# Design review of a minibinder against a Klenkia marina UPF0311 protein

The binder covered a patch of strands and adjoining loops on the UPF0311 protein SAMN03159343_0963 from Klenkia marina. Much of this surface was nonpolar, with polar and charged side chains scattered among the aromatic rings, valines and prolines.

Target sequence: MSGPASAPGLVHRFSIRAEVGPYRRVGDVVGGVLQVIPITGGTVTGAGLDGEVLDGGADWAVFRPDGSVLVEARYQIRTAAGTIIDILNTGLAGRPADGEEVPSYFPTSPTFRTDVEEHRWLLDSLFLGWARVTPEATTIEVFEVLAPPA

Starting binder, with 66 residues and three helices: MTLAEKFIALAQEQNEKLHSIKDPEEKRKYWEEVIQYWRERKANLGDSEEDQKAKVVINQRFYLIR

Structure prediction before any mutation:
């Protein structure tokens, strides 16, 4: 055996488009500037979760001195069928490269809580998100982590 | 007020205005004005300690403007 271990697989499951409201600057909290960004709406598509992002959540974003951002978003979605899914999504928006204004490296680690009778598969796996900052929203593509190939 | 403090206050003011705009085309146009404003301010800053602190504020603004 001379090769590296196989990586876990990733399969795309759904997309979140989160719309935001006016941020509130808390200030320097030692290790960065905390700015709380309300999440006010948006859409979810894919994997039987089509629906809306609910108002009332937020991202507790810590802007670190090196230019990176630690994110911690707490919010809910409601599917078209009426199911509520609670989301905690933490991540790292990397420092933008020279000449870029927003990060291109923005992985996240979302976790989900929902009625076990509705979408148990959200409770049975780990997920990886890939986020992007756009002029109107933050988008997150959500991938299920799969066992490495045999 | 330091330059960074002036920029923090202005950025918050602009952000509240951005989110008060209901028409999507008008909001996009205001967004474009704000981003261009900060690009110009950043291009005019030098390497002094005061200017470096102001650049940090501007860089945070690029992330926050949406």
């Amino acid at each position: 055996m001379s090769g590296p271990a196989s990586a876990p697989g990733l399969v795309h499951r759904f997309s979140i488009r989160a719309e935001v409201g006016p941020y509130r600057r808390v200030g320097d909290v030692v290790g960065g500037v905390l700015q709380v960004i309300p999440i006010t709406g948006g859409t979810v598509t894919g994997a039987g979760l089509d629906g809306e992002v609910l108002d009332g959540g937020a991202d507790w974003a810590v802007f670190r001195p090196d230019g990176s951002v630690l994110v911690e978003a707490r919010y809910q979605i409601r599917t078209a069928a009426g199911t509520i899914i609670d989301i905690l999504n933490t991540g790292l928006a990397g420092r933008p490269a020279d000449g870029e204004e927003v990060p291109s490296y923005f992985p996240t680690s979302p976790t989900f809580r929902t009625d076990v009778e509705e979408h148990r598969w959200l409770l049975d796996s780990l997920f990886l998100g890939w986020a992007r900052v756009t002029p109107e929203a933050t988008t997150i593509e959500v991938f299920e982590v799969l066992a490495p190939p045999a | 007020m330091t330059l960074a403090e002036k920029f923090i206050a202005l950025a918050q003011e602009q952000n509240e205005k951005l989110h008060s705009i209901k028409d999507p085309e008008e909001k996009r146009k205001y967004w474009e004005e704000v981003i261009q404003y900060w690009r110009e301010r950043k291009a005019n800053l030098g390497d002094s300690e005061e200017d470096q602190k102001a650049k940090v504020v501007i860089n945070q603004r690029f992330y926050l403007i949406r």

The binder's first helix lay along target residues Val20 to Arg25, and its second reached target Glu101, Pro135 and Glu136. The third lay over the strands bearing target Gln35, Ile37, Phe63 and Val133.

Every structure here was computed, and every gain, loss or lack of change is likewise an estimate from calculation, not a measurement. Each mutant was made from the baseline, the best design up to that point, and compared with it.

## 1. Arg39Glu, Tyr63Arg and Leu64Phe

Binder Arg39 formed a salt bridge with target Glu101. Binder Tyr63 nestled among target Phe63, Val69, Pro103, Phe106 and Val133, and Leu64 rested against target Tyr23, Ile37 and Phe63.

Predicted affinity was far lower, and the starting design remained the baseline. The binder shifted, Glu39 lost touch with the target, Arg63 only grazed it, and Phe64 moved toward target Val69, Ala93 and Val133. Charge repulsion and the loss of an aromatic anchor were plausible causes, though their effects could not be separated.

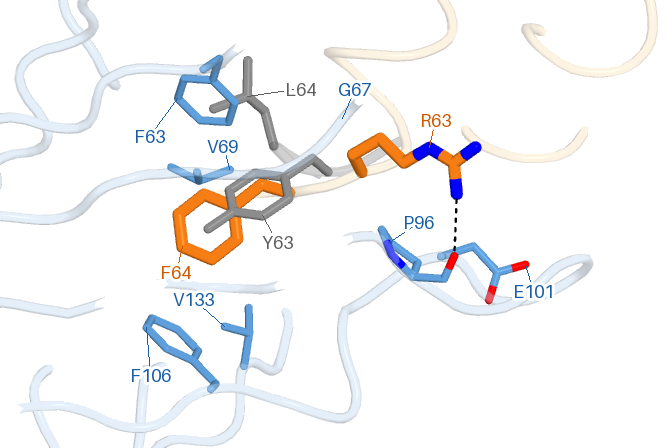
Tyr63Arg and Leu64Phe near target Phe63, Val69 and Val133, with the old binder laid onto the new pose, old side chains in gray, new ones in orange and target residues in blue. The close-ups each come from a single predicted structure, whose polar contacts are dashed; the text follows the consensus of the predictions, so the two can differ.

## 2. Ala11Gly, Asn44Ala and Gln60Glu

Binder Ala11 brushed target Tyr23, Asn44 had no lasting target contact, and Gln60 leaned on target Phe63 while hydrogen bonding to target Gln35.

The calculation favored this mutant, which became the baseline. Glu60 stayed against target Phe63 without the hydrogen bond, and binder Gln12 gained backbone-mediated hydrogen bonding with target Tyr23. Glycine may have let the first helix settle closer, but no single mutation could be credited.

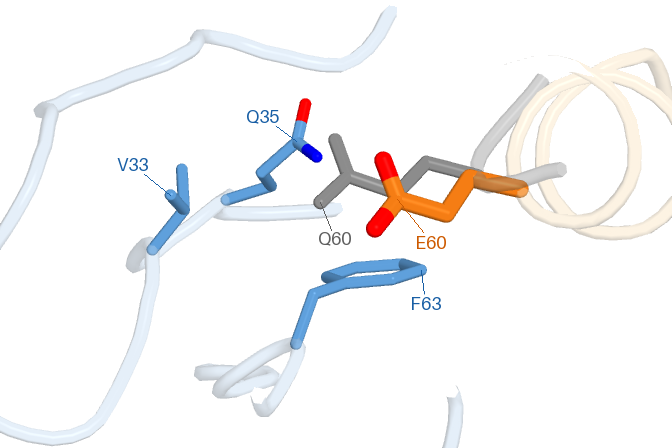
Gln60Glu beside target Val33, Gln35 and Phe63.

## 3. Ile35Val

Ile35, in the binder's second helix, made only glancing contact with target Glu101.

The mutation was predicted to be tolerated, without a gain, and was not kept. Valine touched the same residue just as lightly, suggesting that the missing methyl group had contributed little.

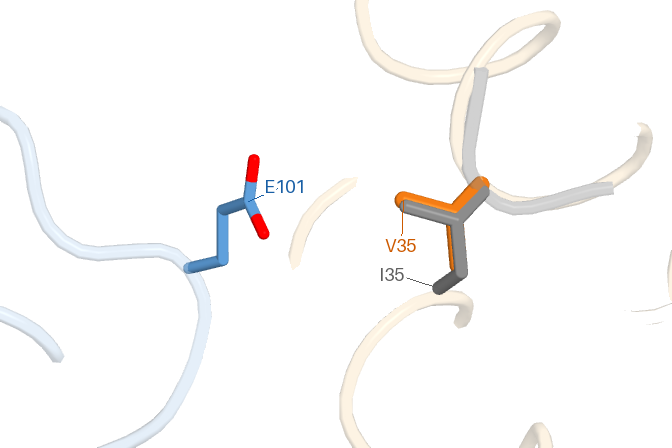
Ile35Val beside target Glu101.

## 4. Arg61Ile

Arg61, in the binder's third helix, skimmed target Tyr23 and Gln35.

Predicted affinity was higher, and Arg61Ile joined the baseline. Isoleucine itself made no steady contact with the target. However, binder Glu60 now hydrogen bonded to target Gln35, and binder Leu64 pressed against that same residue. The backbone of binder Gly11 gained a hydrogen bond to target Tyr23, while binder Gln12 lost its bond to the tyrosine's backbone. The benefit was probably indirect, with removal of a long, charged side chain letting its neighbors fit better.

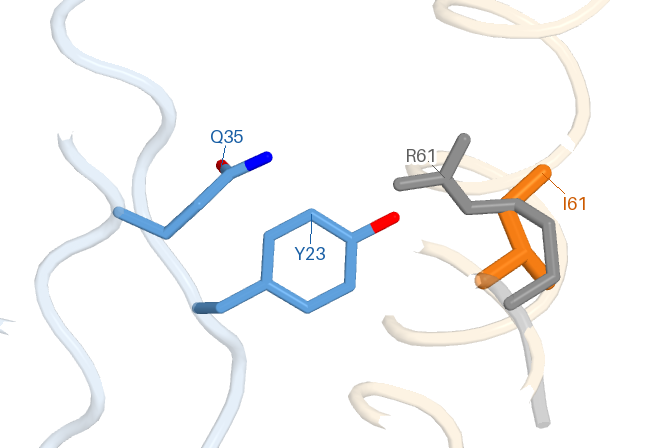
Arg61Ile with target Tyr23 and Gln35.

## 5. Asn15Gln

Asn15, in the binder's first helix, lay against target Tyr23 and hydrogen bonded to its backbone.

Predicted affinity was essentially unchanged, so the baseline stood. Glutamine preserved that bond and also reached target Pro22, while the backbones of binder Gly11 and Gln12 lost their bonds to target Tyr23. The longer amide seemed able to do the same job, with gains and losses roughly balancing.

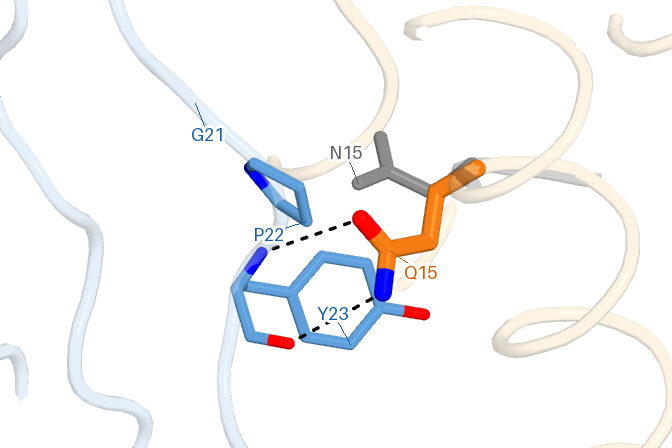
Asn15Gln alongside target Gly21, Pro22 and Tyr23.

## 6. Leu64Glu

Leu64, at the end of the binder's third helix, sat among target Tyr23, Gln35, Ile37 and Phe63.

This mutation was predicted to be severely damaging and was discarded. Glutamate hydrogen bonded to target Tyr23 and Gln35 but lost contact with target Ile37, and binder Gly11 lost its backbone bond. The new hydrogen bonds probably could not repay the cost of stripping water from a carboxylate in a largely nonpolar site.

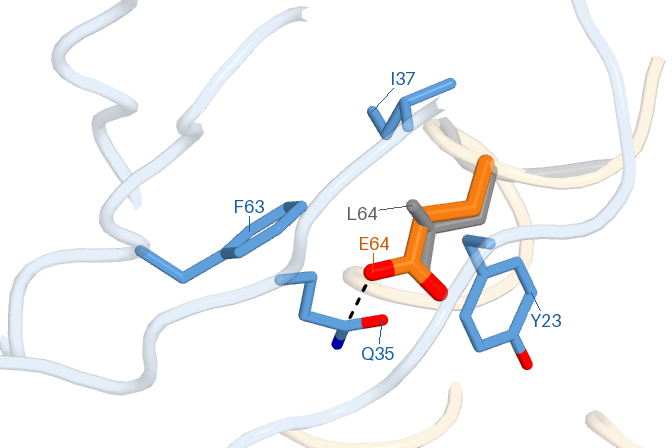
Leu64Glu among target Tyr23, Gln35, Ile37 and Phe63.

## 7. Asn15Pro, Arg39Pro and Tyr63Arg

Binder Asn15 bonded to the backbone of target Tyr23, Arg39 paired with target Glu101, and Tyr63 occupied the nonpolar patch around target Phe106.

The calculation strongly disfavored the combination, and it was dropped. The binder could not be placed reliably, so no new contacts could be assigned. Proline lacks the backbone hydrogen that helices rely on and may have disrupted both mutated helices, while arginine was probably a poor match for the nonpolar patch.

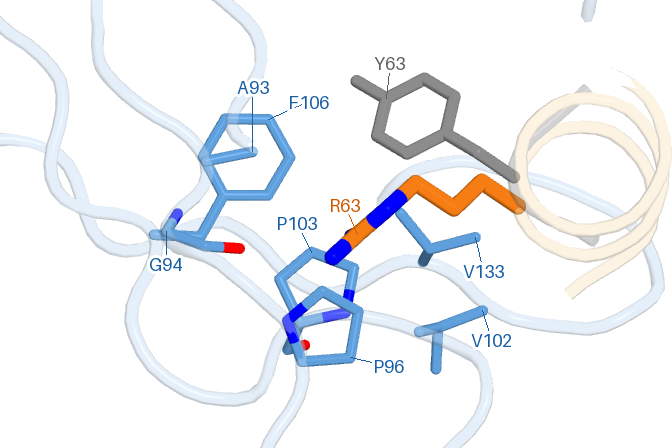
Tyr63Arg, with the mutant laid onto the earlier design's pose, near target Pro103, Phe106 and Val133.

## 8. Asn15Phe

Binder Asn15 offered a small polar amide to the backbone of target Tyr23.

With phenylalanine there, predicted affinity was lower, and asparagine stayed. The ring lay against target Pro22 and Tyr23 but could not make the hydrogen bond. Binder Gly11 and Gln12 also lost their backbone bonds, as they had in the tolerated Asn15Gln mutant. That comparison pointed to the missing amide, or the ring's bulk, as the likelier cause.

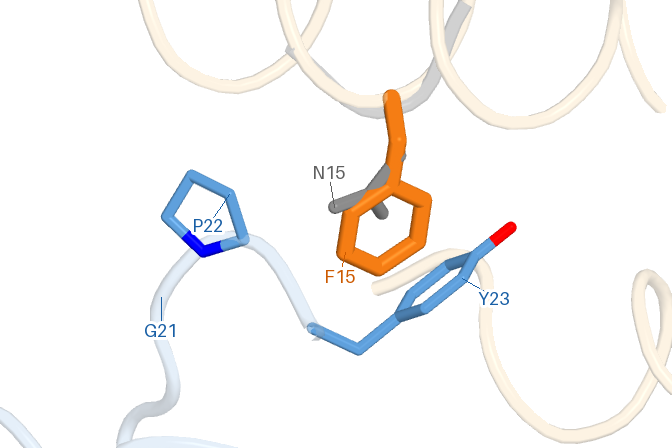
Asn15Phe alongside target Gly21, Pro22 and Tyr23.

## 9. His19Asn, Tyr63Phe and Arg66Met

Binder His19 covered target Val20, Gly21 and Pro22, and Tyr63 sat in its nonpolar patch. The binder's terminal Arg66 lay along target Val133 and Pro135 and hydrogen bonded to target Thr138.

The set gave much lower predicted affinity and was not adopted. Asn19 touched only target Pro22, and Met66 swung over to target Glu101 and Val102. The new phenylalanine kept the tyrosine's partners and added target Ala93, so the other mutations looked more responsible, although a role for the lost hydroxyl could not be excluded.

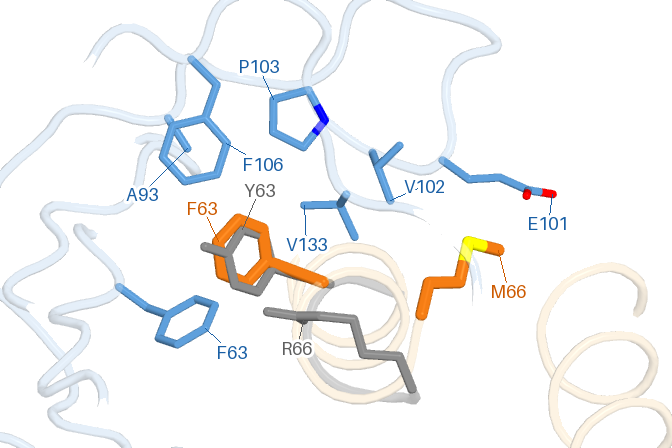
Tyr63Phe and Arg66Met with target Phe63, Glu101, Val102, Phe106 and Val133.

## 10. Arg39Met, Glu60Asp and Phe62Leu

Binder Arg39 and Phe62 both met target Glu101, the arginine through a salt bridge. Binder Glu60 hydrogen bonded to target Gln35 and touched target Phe63.

This mutant was disfavored by the calculation and set aside. Methionine kept contact without the charge pairing, the shorter aspartate lost the hydrogen bond, and leucine only brushed target Glu101 and Val102. Any of these losses could have contributed.

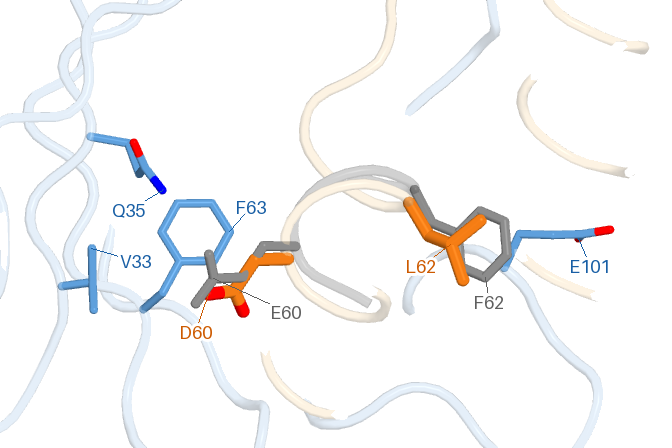
Glu60Asp and Phe62Leu with target Val33, Gln35, Phe63 and Glu101.

## 11. Arg28Lys, Glu60Asp and Leu64Phe

Binder Arg28 rested on target Pro135 and formed a salt bridge with target Glu136. Binder Glu60 bonded to target Gln35, and Leu64 fitted between target Tyr23, Gln35, Ile37 and Phe63.

The mutations were predicted to be highly damaging together, leaving the baseline unchanged. Lysine made no lasting contact, aspartate again missed the hydrogen bond, and phenylalanine lost target Ile37. Each swap preserved charge or nonpolar character, which suggested that reach and shape also mattered.

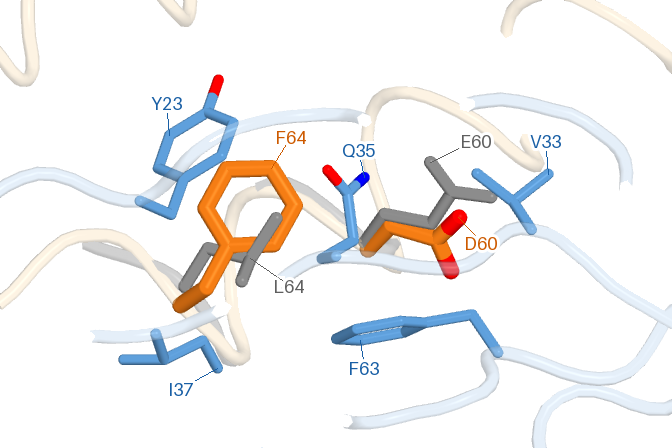
Leu64Phe and Glu60Asp near target Tyr23, Gln35, Ile37 and Phe63.

## 12. Ile8Met, Gln12Arg and Asn15Ala

Along the binder's first helix, Ile8 touched target Arg25, while Gln12 and Asn15 lay against target Tyr23 and hydrogen bonded with it.

Predicted affinity was far lower, and none of the mutations was retained. Met8 still met target Arg25. Arg12 kept its backbone bond but no longer lay against the tyrosine, whereas Ala15 kept the contact and lost the bond. Binder Arg28 also slipped off target Pro135. A looser hold on target Tyr23 was a plausible explanation, perhaps compounded by placing a positive charge near target Arg25.

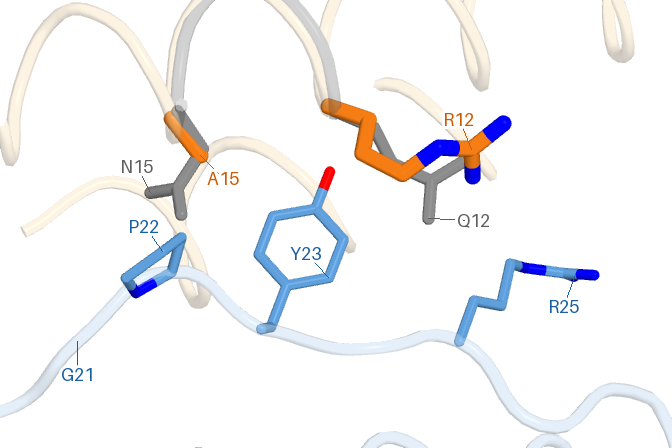
Asn15Ala and Gln12Arg along target Gly21, Pro22, Tyr23 and Arg25.

## 13. Arg41Gln

Arg41, in the binder's second helix, had no persistent contact with the target.

The calculation neither favored nor disfavored glutamine, and the baseline kept arginine. The new side chain also stayed clear of the target, which probably explained the indifference.

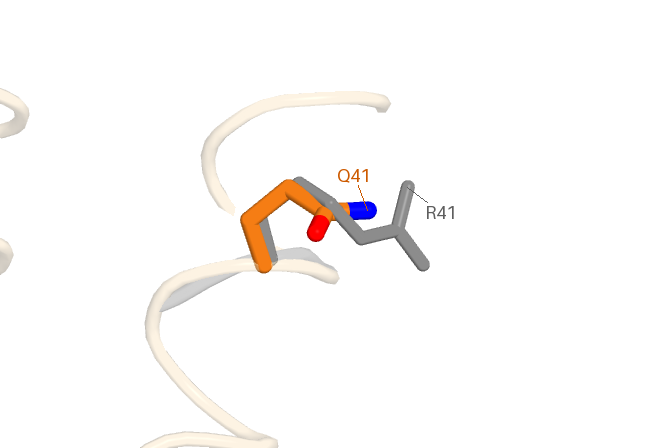
Arg41Gln, with no target residue near enough to be drawn.

## 14. Lys27Arg

Lys27, earlier in the same binder helix, did not steadily engage the target.

Arginine was predicted to be neutral and was not carried forward. It grazed target Glu136, which binder Arg66 now touched as well. These peripheral contacts apparently added little.

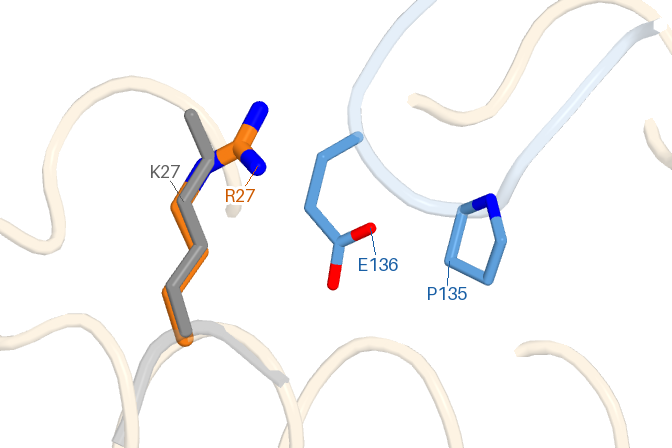
Lys27Arg near target Pro135 and Glu136.

## 15. Glu60Ile, Leu64Met and Ile65Glu

Binder Glu60 hydrogen bonded to target Gln35, Leu64 filled the site beside target Ile37, and Ile65, in the binder's tail, lightly touched target Pro135.

Predicted affinity came out lower, so the baseline held. Methionine retained leucine's partners, and Glu65 remained marginal. Ile60 still met target Phe63 but could not hydrogen bond, and binder Gly11 lost its bond to target Tyr23. These polar losses may have mattered, though each had occurred in an earlier mutant without a net penalty.

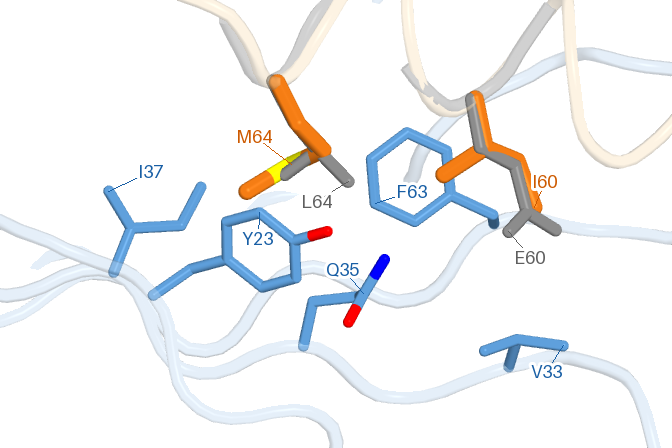
Leu64Met and Glu60Ile among target Tyr23, Gln35, Ile37 and Phe63.

## 16. His19Asn, Leu64Tyr and Arg66Leu

Binder His19 spanned target Val20 to Pro22, Leu64 contacted target Tyr23, Gln35, Ile37 and Phe63, and Arg66 reached target Val133, Pro135 and Thr138.

The mutant was heavily disfavored by the calculation and was rejected. Tyr64 hydrogen bonded to the backbone of target Gly21 but left target Gln35 and Phe63. Asn19 kept only target Pro22, and Leu66 moved to target Glu101 and Val102, echoing mutant 9. A new salt bridge between binder Glu60 and target Arg25 apparently could not offset the lost contacts.

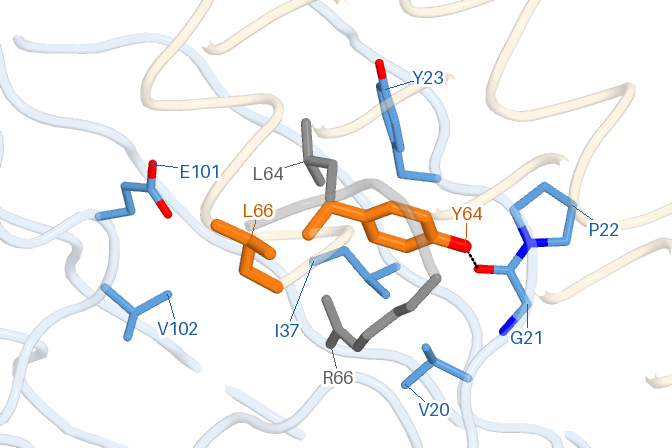
Arg66Leu and Leu64Tyr, with the old binder laid onto the new pose, near target Gly21, Tyr23, Ile37, Glu101 and Val102.

## The final design and what the target wants

The best design was mutant 4, carrying Ala11Gly, Asn44Ala, Gln60Glu and Arg61Ile. Its predicted affinity was far higher than that of the start, and its interface was modelled with confidence.

Final sequence: MTLAEKFIALGQEQNEKLHSIKDPEEKRKYWEEVIQYWRERKAALGDSEEDQKAKVVINEIFYLIR

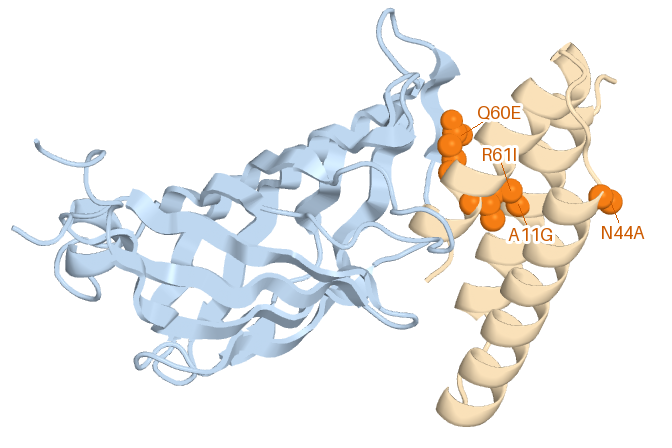
The whole final complex, with the target in pale blue, the binder in pale orange and side chains that differ from the start as orange spheres.

The predictions favored a nonpolar center, with an aromatic ring at binder position 63 facing target Val69, Phe106 and Val133, and leucine at 64 against target Ile37. Along target Val20 to Arg25, they favored an amide at binder position 15, accompanied by Ile8, Gly11, Gln12 and His19. Around the rim, the preferred design had arginines at 28, 39 and 66 reaching target Glu136, Glu101 and Thr138, respectively, and glutamate at 60 reaching target Gln35. Isoleucine was favored over arginine at 61, while the swaps tried at 27, 35 and 41 made little difference.

The evidence was most direct at binder positions 15, 61 and 64, since the other preferences rested on combined mutations. The calculations argued against putting charge in the nonpolar center, large rings at 15 or 64, prolines within the helices, or shorter side chains in place of the polar rim contacts.